Nanobody recognition of an iron-molybdenum cofactor biosynthesis domain

The target is a dinitrogenase iron-molybdenum cofactor biosynthesis domain-containing protein from Gammaproteobacteria, or possibly one domain of it.

Target sequence: MKIAVASQNRKEITGHTGRCRKFWIYTIDNDVIAAKEMLELPKEQSFHESSRWEPSPLDDVQVLIAGGMGTGLARRLQEKNIQALITKETDPDQAVEDFLNGNLKTEPLEPHEHGHKHQ

Starting binder, a 124-residue nanobody: QVQLVESGGGLVQPGGSLRLSCAASGFKFEINVMNWVRQPPGKGLEWVSGIFAVGGITVYADSVEGRFTIIRDNDKKMVYLQMTSLKTEDTAVYYCAKDVKRDFWGKLRSAGHEGQGTQVTVSS

The site includes the target's helical residues Gln78 to Lys80, the adjoining Asn81, and a strand bearing Ile82, Gln83 and Leu85. It extends to Met1, helical Phe99 and Leu100, and loops containing Asp31, Trp53 and Asp59 to Gln62. Numbering is sequential along each chain and follows no antibody scheme. None of these binders has been made or assayed; structures and outcomes alike are predictions.

1. The first mutant combines N32Y and V33I. Binder Asn32 only grazes target Met1 and Gln83, while Val33 rests against that glutamine. The mutant scores above the start and becomes the best design so far. Tyr32 packs against target Met1, and Ile33 reaches both Asn81 and Gln83. Larger side chains probably fill the interface better, though their contributions cannot be separated.

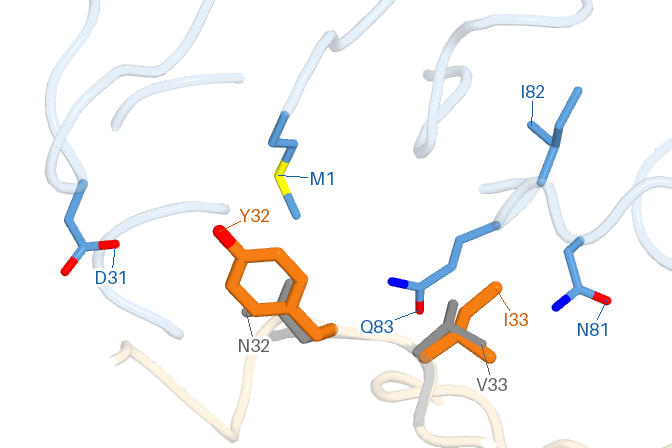
V33I and N32Y, with old side chains gray, new ones orange, and target Met1, Asp31, Asn81, Ile82 and Gln83 blue. Dashes in these pictures mark polar contacts in a single prediction; the description keeps to bonds found in a majority of the models.

2. I33L alters the isoleucine lying against target Asn81 and Gln83. This mutant is expected to be a stronger binder and is carried forward. Leu33 keeps only the Asn81 contact, but binder Tyr32 gains a hydrogen bond to target Asp31, and binder Phe52 and Val54 meet target Asn81 and Phe99, respectively. Moving the side chain's branch point may let its neighbours settle.

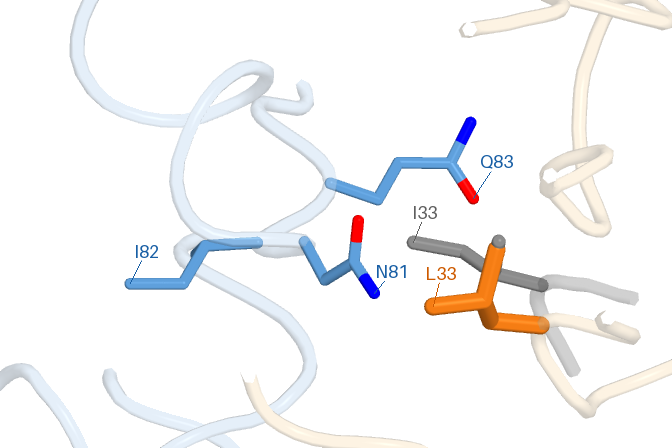
I33L beside target Asn81, Ile82 and Gln83.

3. V59L is paired with R102D. Val59 brushes target Gln78 and Asn81, while Arg102 hydrogen-bonds to target Asn81 and the backbone of Gln78 and Glu79. The pair scores far below the best design so far. Leu59 packs against Gln78 and Asn81, but Asp102 holds no lasting contact. A short carboxylate seems ill suited to a helix end, where carbonyls call for hydrogen-bond donors.

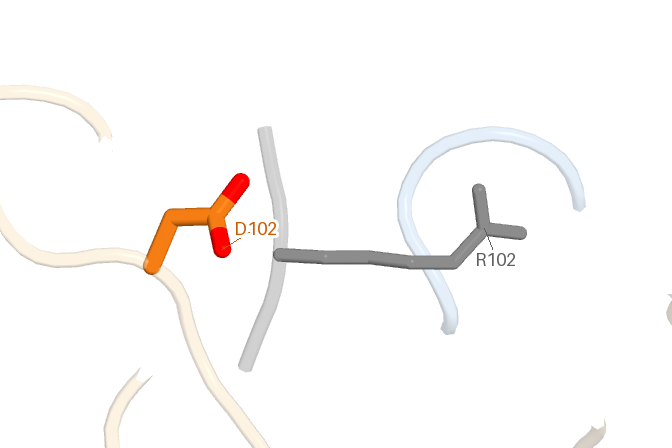
Close-up of R102D in the binder.

4. V100L and D103N replace a valine whose backbone bonds to target Asn81 and an aspartate at the fringe of target Glu79 and Lys80. A much weaker binder is expected. Leu100 packs against Asn81 without that bond, the nanobody shifts, and its Lys101 loses hydrogen bonds to target Asp59 and Val61. Extra bulk at position 100 may displace the loop.

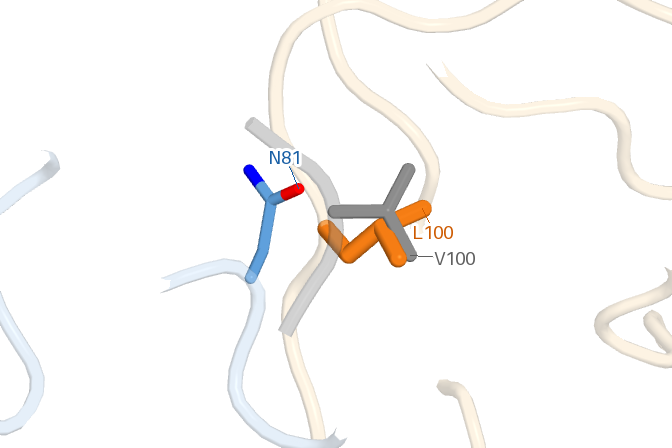
V100L beside target Asn81, with the earlier binder superposed on the new pose.

5. A53N accompanies V59H. Ala53 makes a backbone hydrogen bond to target Gln83, and Val59 lies loosely by target Gln78 and Asn81. The mutant scores below the best design so far. Asn53 bonds to Gln83 and touches target Phe99, and His59 meets Gln78, yet binder Lys101 and Arg102 lose some contacts with the target helix. Those losses may outweigh the local gains.

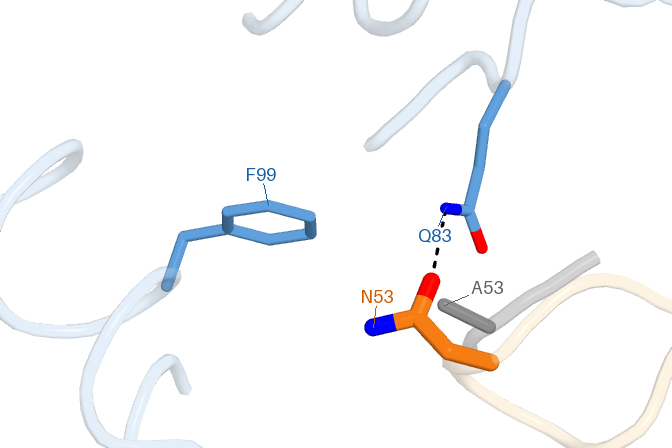
A53N with target Gln83 and Phe99.

6. R102L and F104Y change the arginine bonded to target Gln78, Glu79 and Asn81, and the phenylalanine resting on target Arg52 and Trp53. The result scores far below the best design so far, with no reliable binding pose. Leucine's inability to replace arginine's side-chain hydrogen bonds is a plausible cause, although neither mutation is isolated.

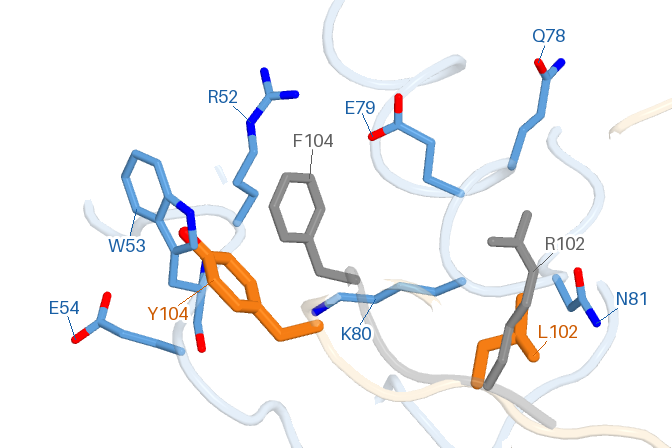
R102L and F104Y overlaid on the earlier pose, near target Arg52 to Glu54 and Gln78 to Asn81.

7. F52Q replaces a ring that spans target Gln78, Asn81, Ile82 and Gln83. This mutant is expected to be a much weaker binder. Gln52 retains only the Gln83 contact, suggesting that a narrow, flexible amide cannot cover the surface as the broad ring does.

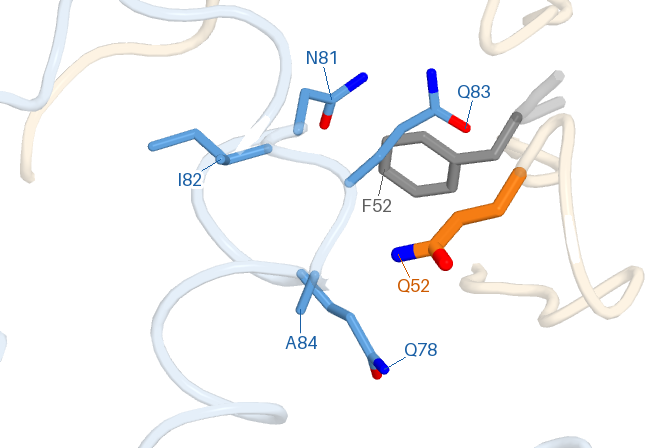
F52Q against target Gln78 and Asn81 to Ala84.

8. K101T comes with F104M. Lys101 lies against target Asp60 and hydrogen-bonds to the backbone of Asp59, Val61 and Lys80; Phe104 contacts target Arg52 and Trp53. The mutant scores far below the best design so far and cannot be placed with confidence. Threonine is probably too short to bridge those backbone groups, though methionine may contribute to the loss.

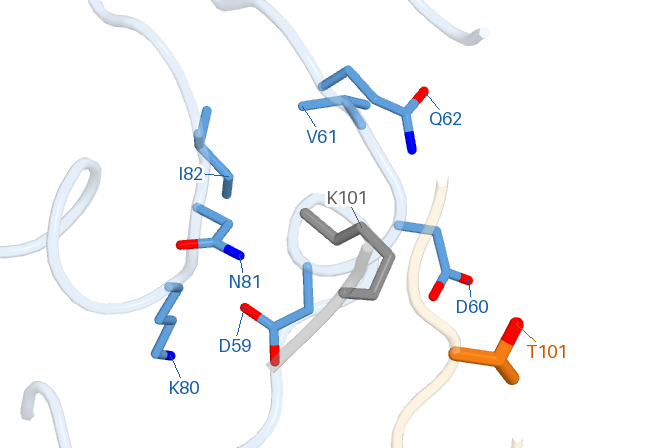
K101T overlaid on the earlier pose, among target Asp59 to Gln62 and Lys80 to Ile82.

9. F104Y is now combined with R109L. Phe104 sits on target Arg52 and Trp53, while Arg109 forms a salt bridge with target Asp60 and bonds to the Asp59 backbone. The prediction is a much weaker binder. Tyr104 keeps both ring contacts, whereas Leu109 finds no stable partner, which points toward the missing charge pair as a cause.

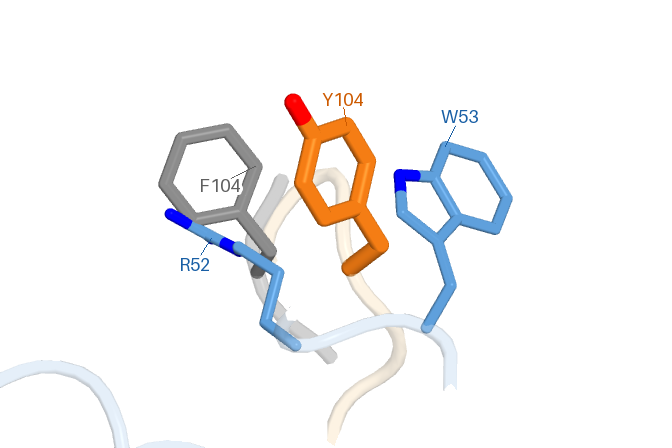
F104Y with target Arg52 and Trp53, the earlier binder superposed on the new pose.

10. D99I changes an aspartate that leans on target Gln62. The mutant scores far below the best design so far, and its placement is uncertain. That modest contact does not explain so large an effect; the aspartate may help shape the binder's own loop.

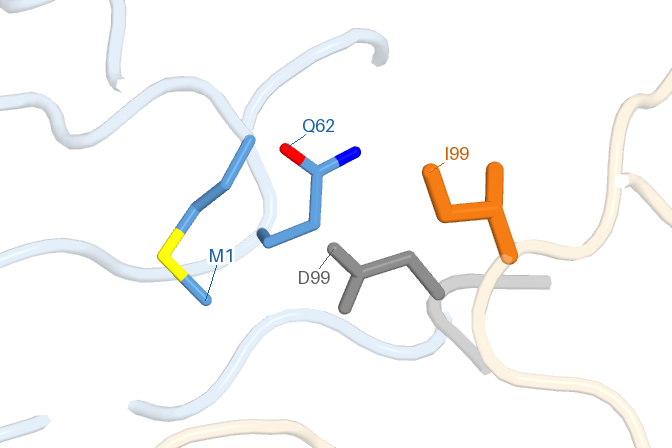
D99I overlaid on the earlier pose, near target Met1 and Gln62.

11. I31Q and V54I alter two nonpolar residues. Ile31 nestles among target Met1, Phe99 and Leu100; Val54 contacts target Gln83, Leu85 and Phe99, with a backbone bond to Gln83. The mutant is expected to be a far weaker binder, and no dependable pose emerges. A polar amide in a hydrophobic patch, crowding at position 54, or both could be responsible.

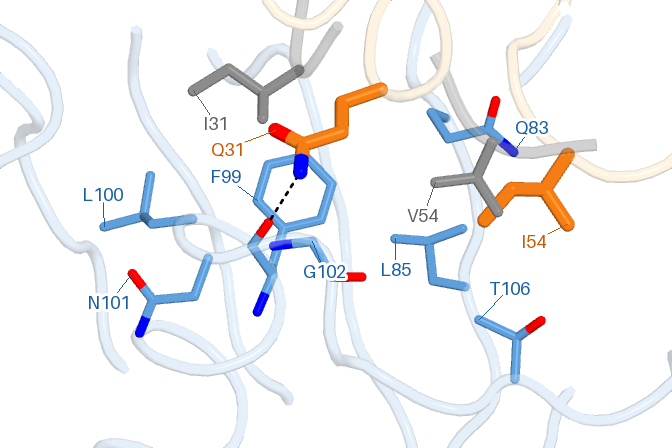
V54I and I31Q near target Gln83, Leu85, Phe99, Leu100 and Thr106.

12. D103S joins F104W. Asp103 scarcely reaches target Glu79 and Lys80, and Phe104 lies on target Arg52 and Trp53. This pair scores below the best design so far. Ser103 remains peripheral and Trp104 keeps both partners, while binder Tyr32 loses its bond to target Asp31. The local contacts offer no clear explanation.

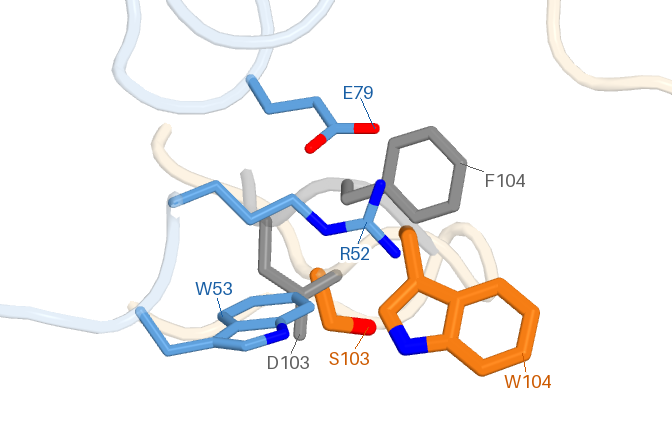
F104W and D103S with target Arg52, Trp53 and Glu79, the earlier binder superposed on the new pose.

13. V100I and F104Q replace the valine backbone-bonded to target Asn81 and the ring on target Arg52 and Trp53. A much weaker binder is predicted. Ile100 trades the bond for packing, and Gln104 only skims Trp53. As in mutant 4, the pose shifts and binder Lys101 loses its bonds to target Asp59 and Val61, again suggesting limited room at position 100.

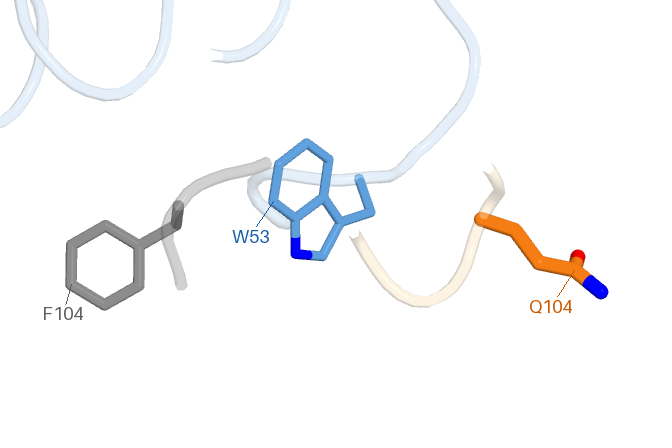
F104Q beside target Trp53, with the earlier binder superposed on the new pose.

14. F27L is made together with R102A. Phe27 has only glancing contact with target Asp31, whereas Arg102 bonds to target Gln78, Glu79 and Asn81. The mutant scores far below the best design so far. Leu27 stays marginal and Ala102 makes no persistent contact, so losing arginine is the likelier cause.

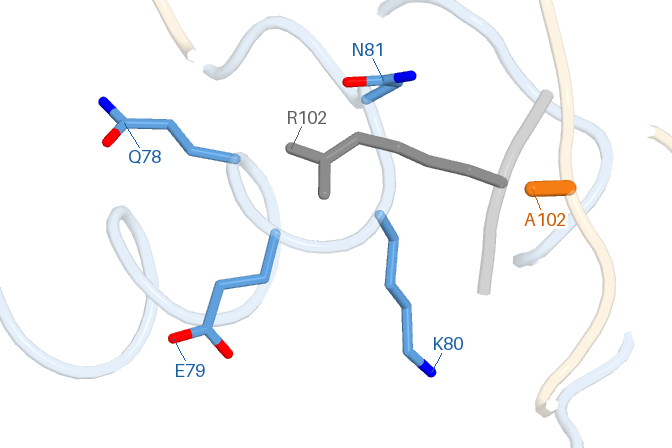
R102A with target Gln78 to Asn81.

15. K101M alone replaces the lysine that links the backbone of target Asp59, Val61 and Lys80. It is expected to give a far weaker binder, with no trustworthy pose. Methionine has similar reach but lacks the ammonium group, implying that the charged, hydrogen-bonding tip is what matters.

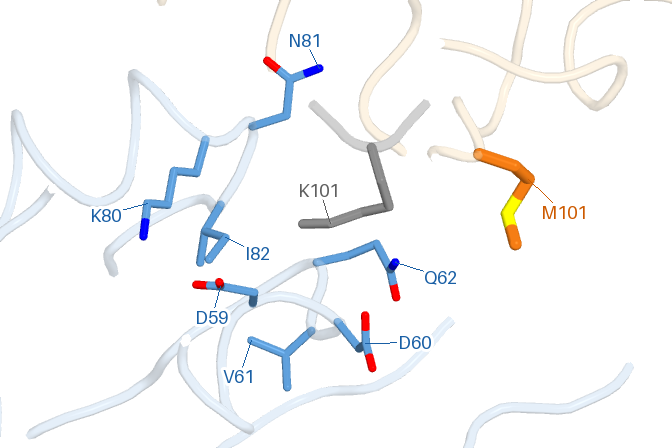
K101M overlaid on the earlier pose, among target Asp59 to Gln62 and Lys80 to Ile82.

16. F52I and D99E change the ring covering target Gln78 and Asn81 to Gln83, and the aspartate against target Gln62. The mutant scores far below the best design so far, and its binding mode is unresolved. Both positions are sensitive when mutated singly, so either the lost ring or the lengthened acid could be at fault.

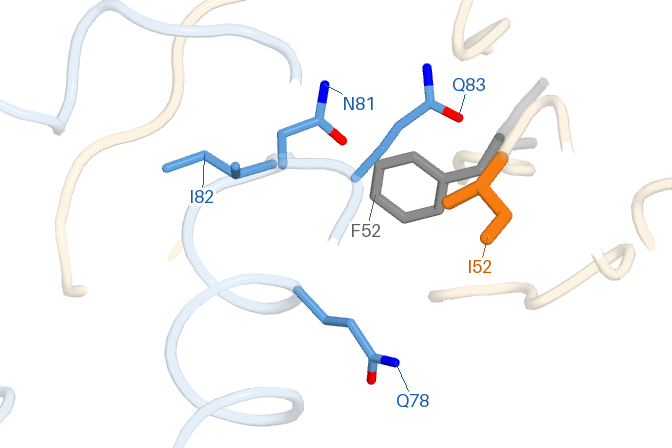
F52I against target Gln78, Asn81, Ile82 and Gln83.

17. L33M is combined with F104P. Leu33 touches target Asn81, and Phe104 rests on target Arg52 and Trp53. The mutant scores above the best design so far and replaces it. Met33 keeps the Asn81 contact and Pro104 packs against target Trp53 and Lys80, although binder Arg109 loses its bond to target Asp59. Proline may stiffen the loop, or flexible methionine may fit better; neither is examined alone.

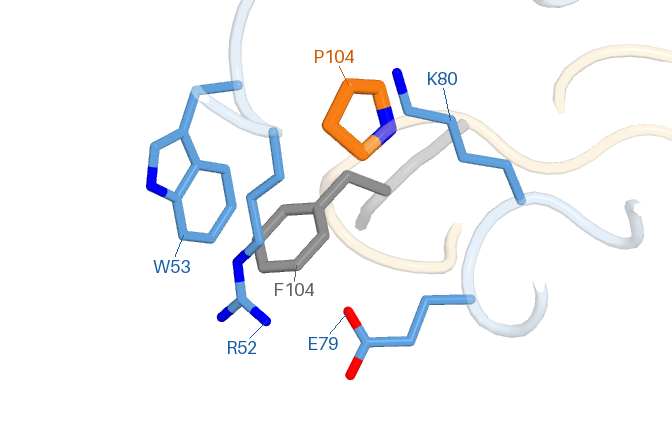
F104P among target Arg52, Trp53, Glu79 and Lys80.

Mutant 17 is the best overall, carrying N32Y, V33M and F104P relative to the start. It is expected to be a much stronger binder than the starting nanobody, and its interface is modelled with confidence.

Final sequence: QVQLVESGGGLVQPGGSLRLSCAASGFKFEIYMMNWVRQPPGKGLEWVSGIFAVGGITVYADSVEGRFTIIRDNDKKMVYLQMTSLKTEDTAVYYCAKDVKRDPWGKLRSAGHEGQGTQVTVSS

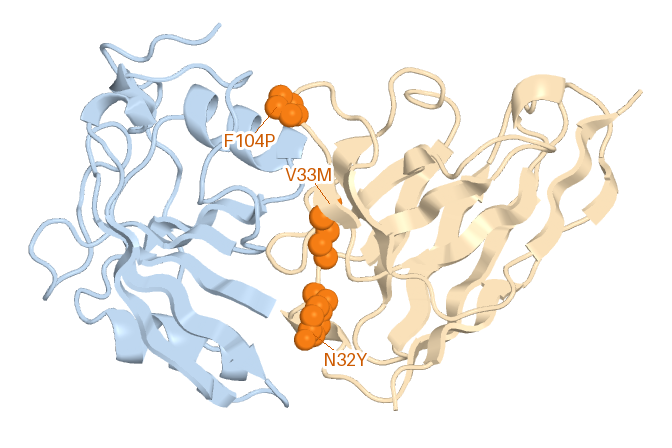
The final complex, with the target pale blue, the binder pale orange and side chains that differ from the start as orange spheres.

The predictions favor a binder that offers long, positively charged hydrogen-bond donors: Lys101 to the backbone of target Asp59, Val61 and Lys80, Arg102 to the target's helix end and Asn81, and Arg109 to target Asp60. They also favor an aromatic ring at binder position 52 and aspartate at 99. Single mutations support Phe52, Asp99 and Lys101, while the case for the arginines rests on paired ones.

Around this core, the favored binder places nonpolar Ile31 and Val54 against the target's Phe99 region, Tyr32 against target Met1, and leucine or methionine at position 33 against target Asn81. Binder position 104 need not be aromatic, since proline also reaches target Trp53. The predictions argue against removing the positive charges or replacing binder Phe52 or Asp99 and, less directly, against enlarging binder Val100 or putting a polar side chain at position 31.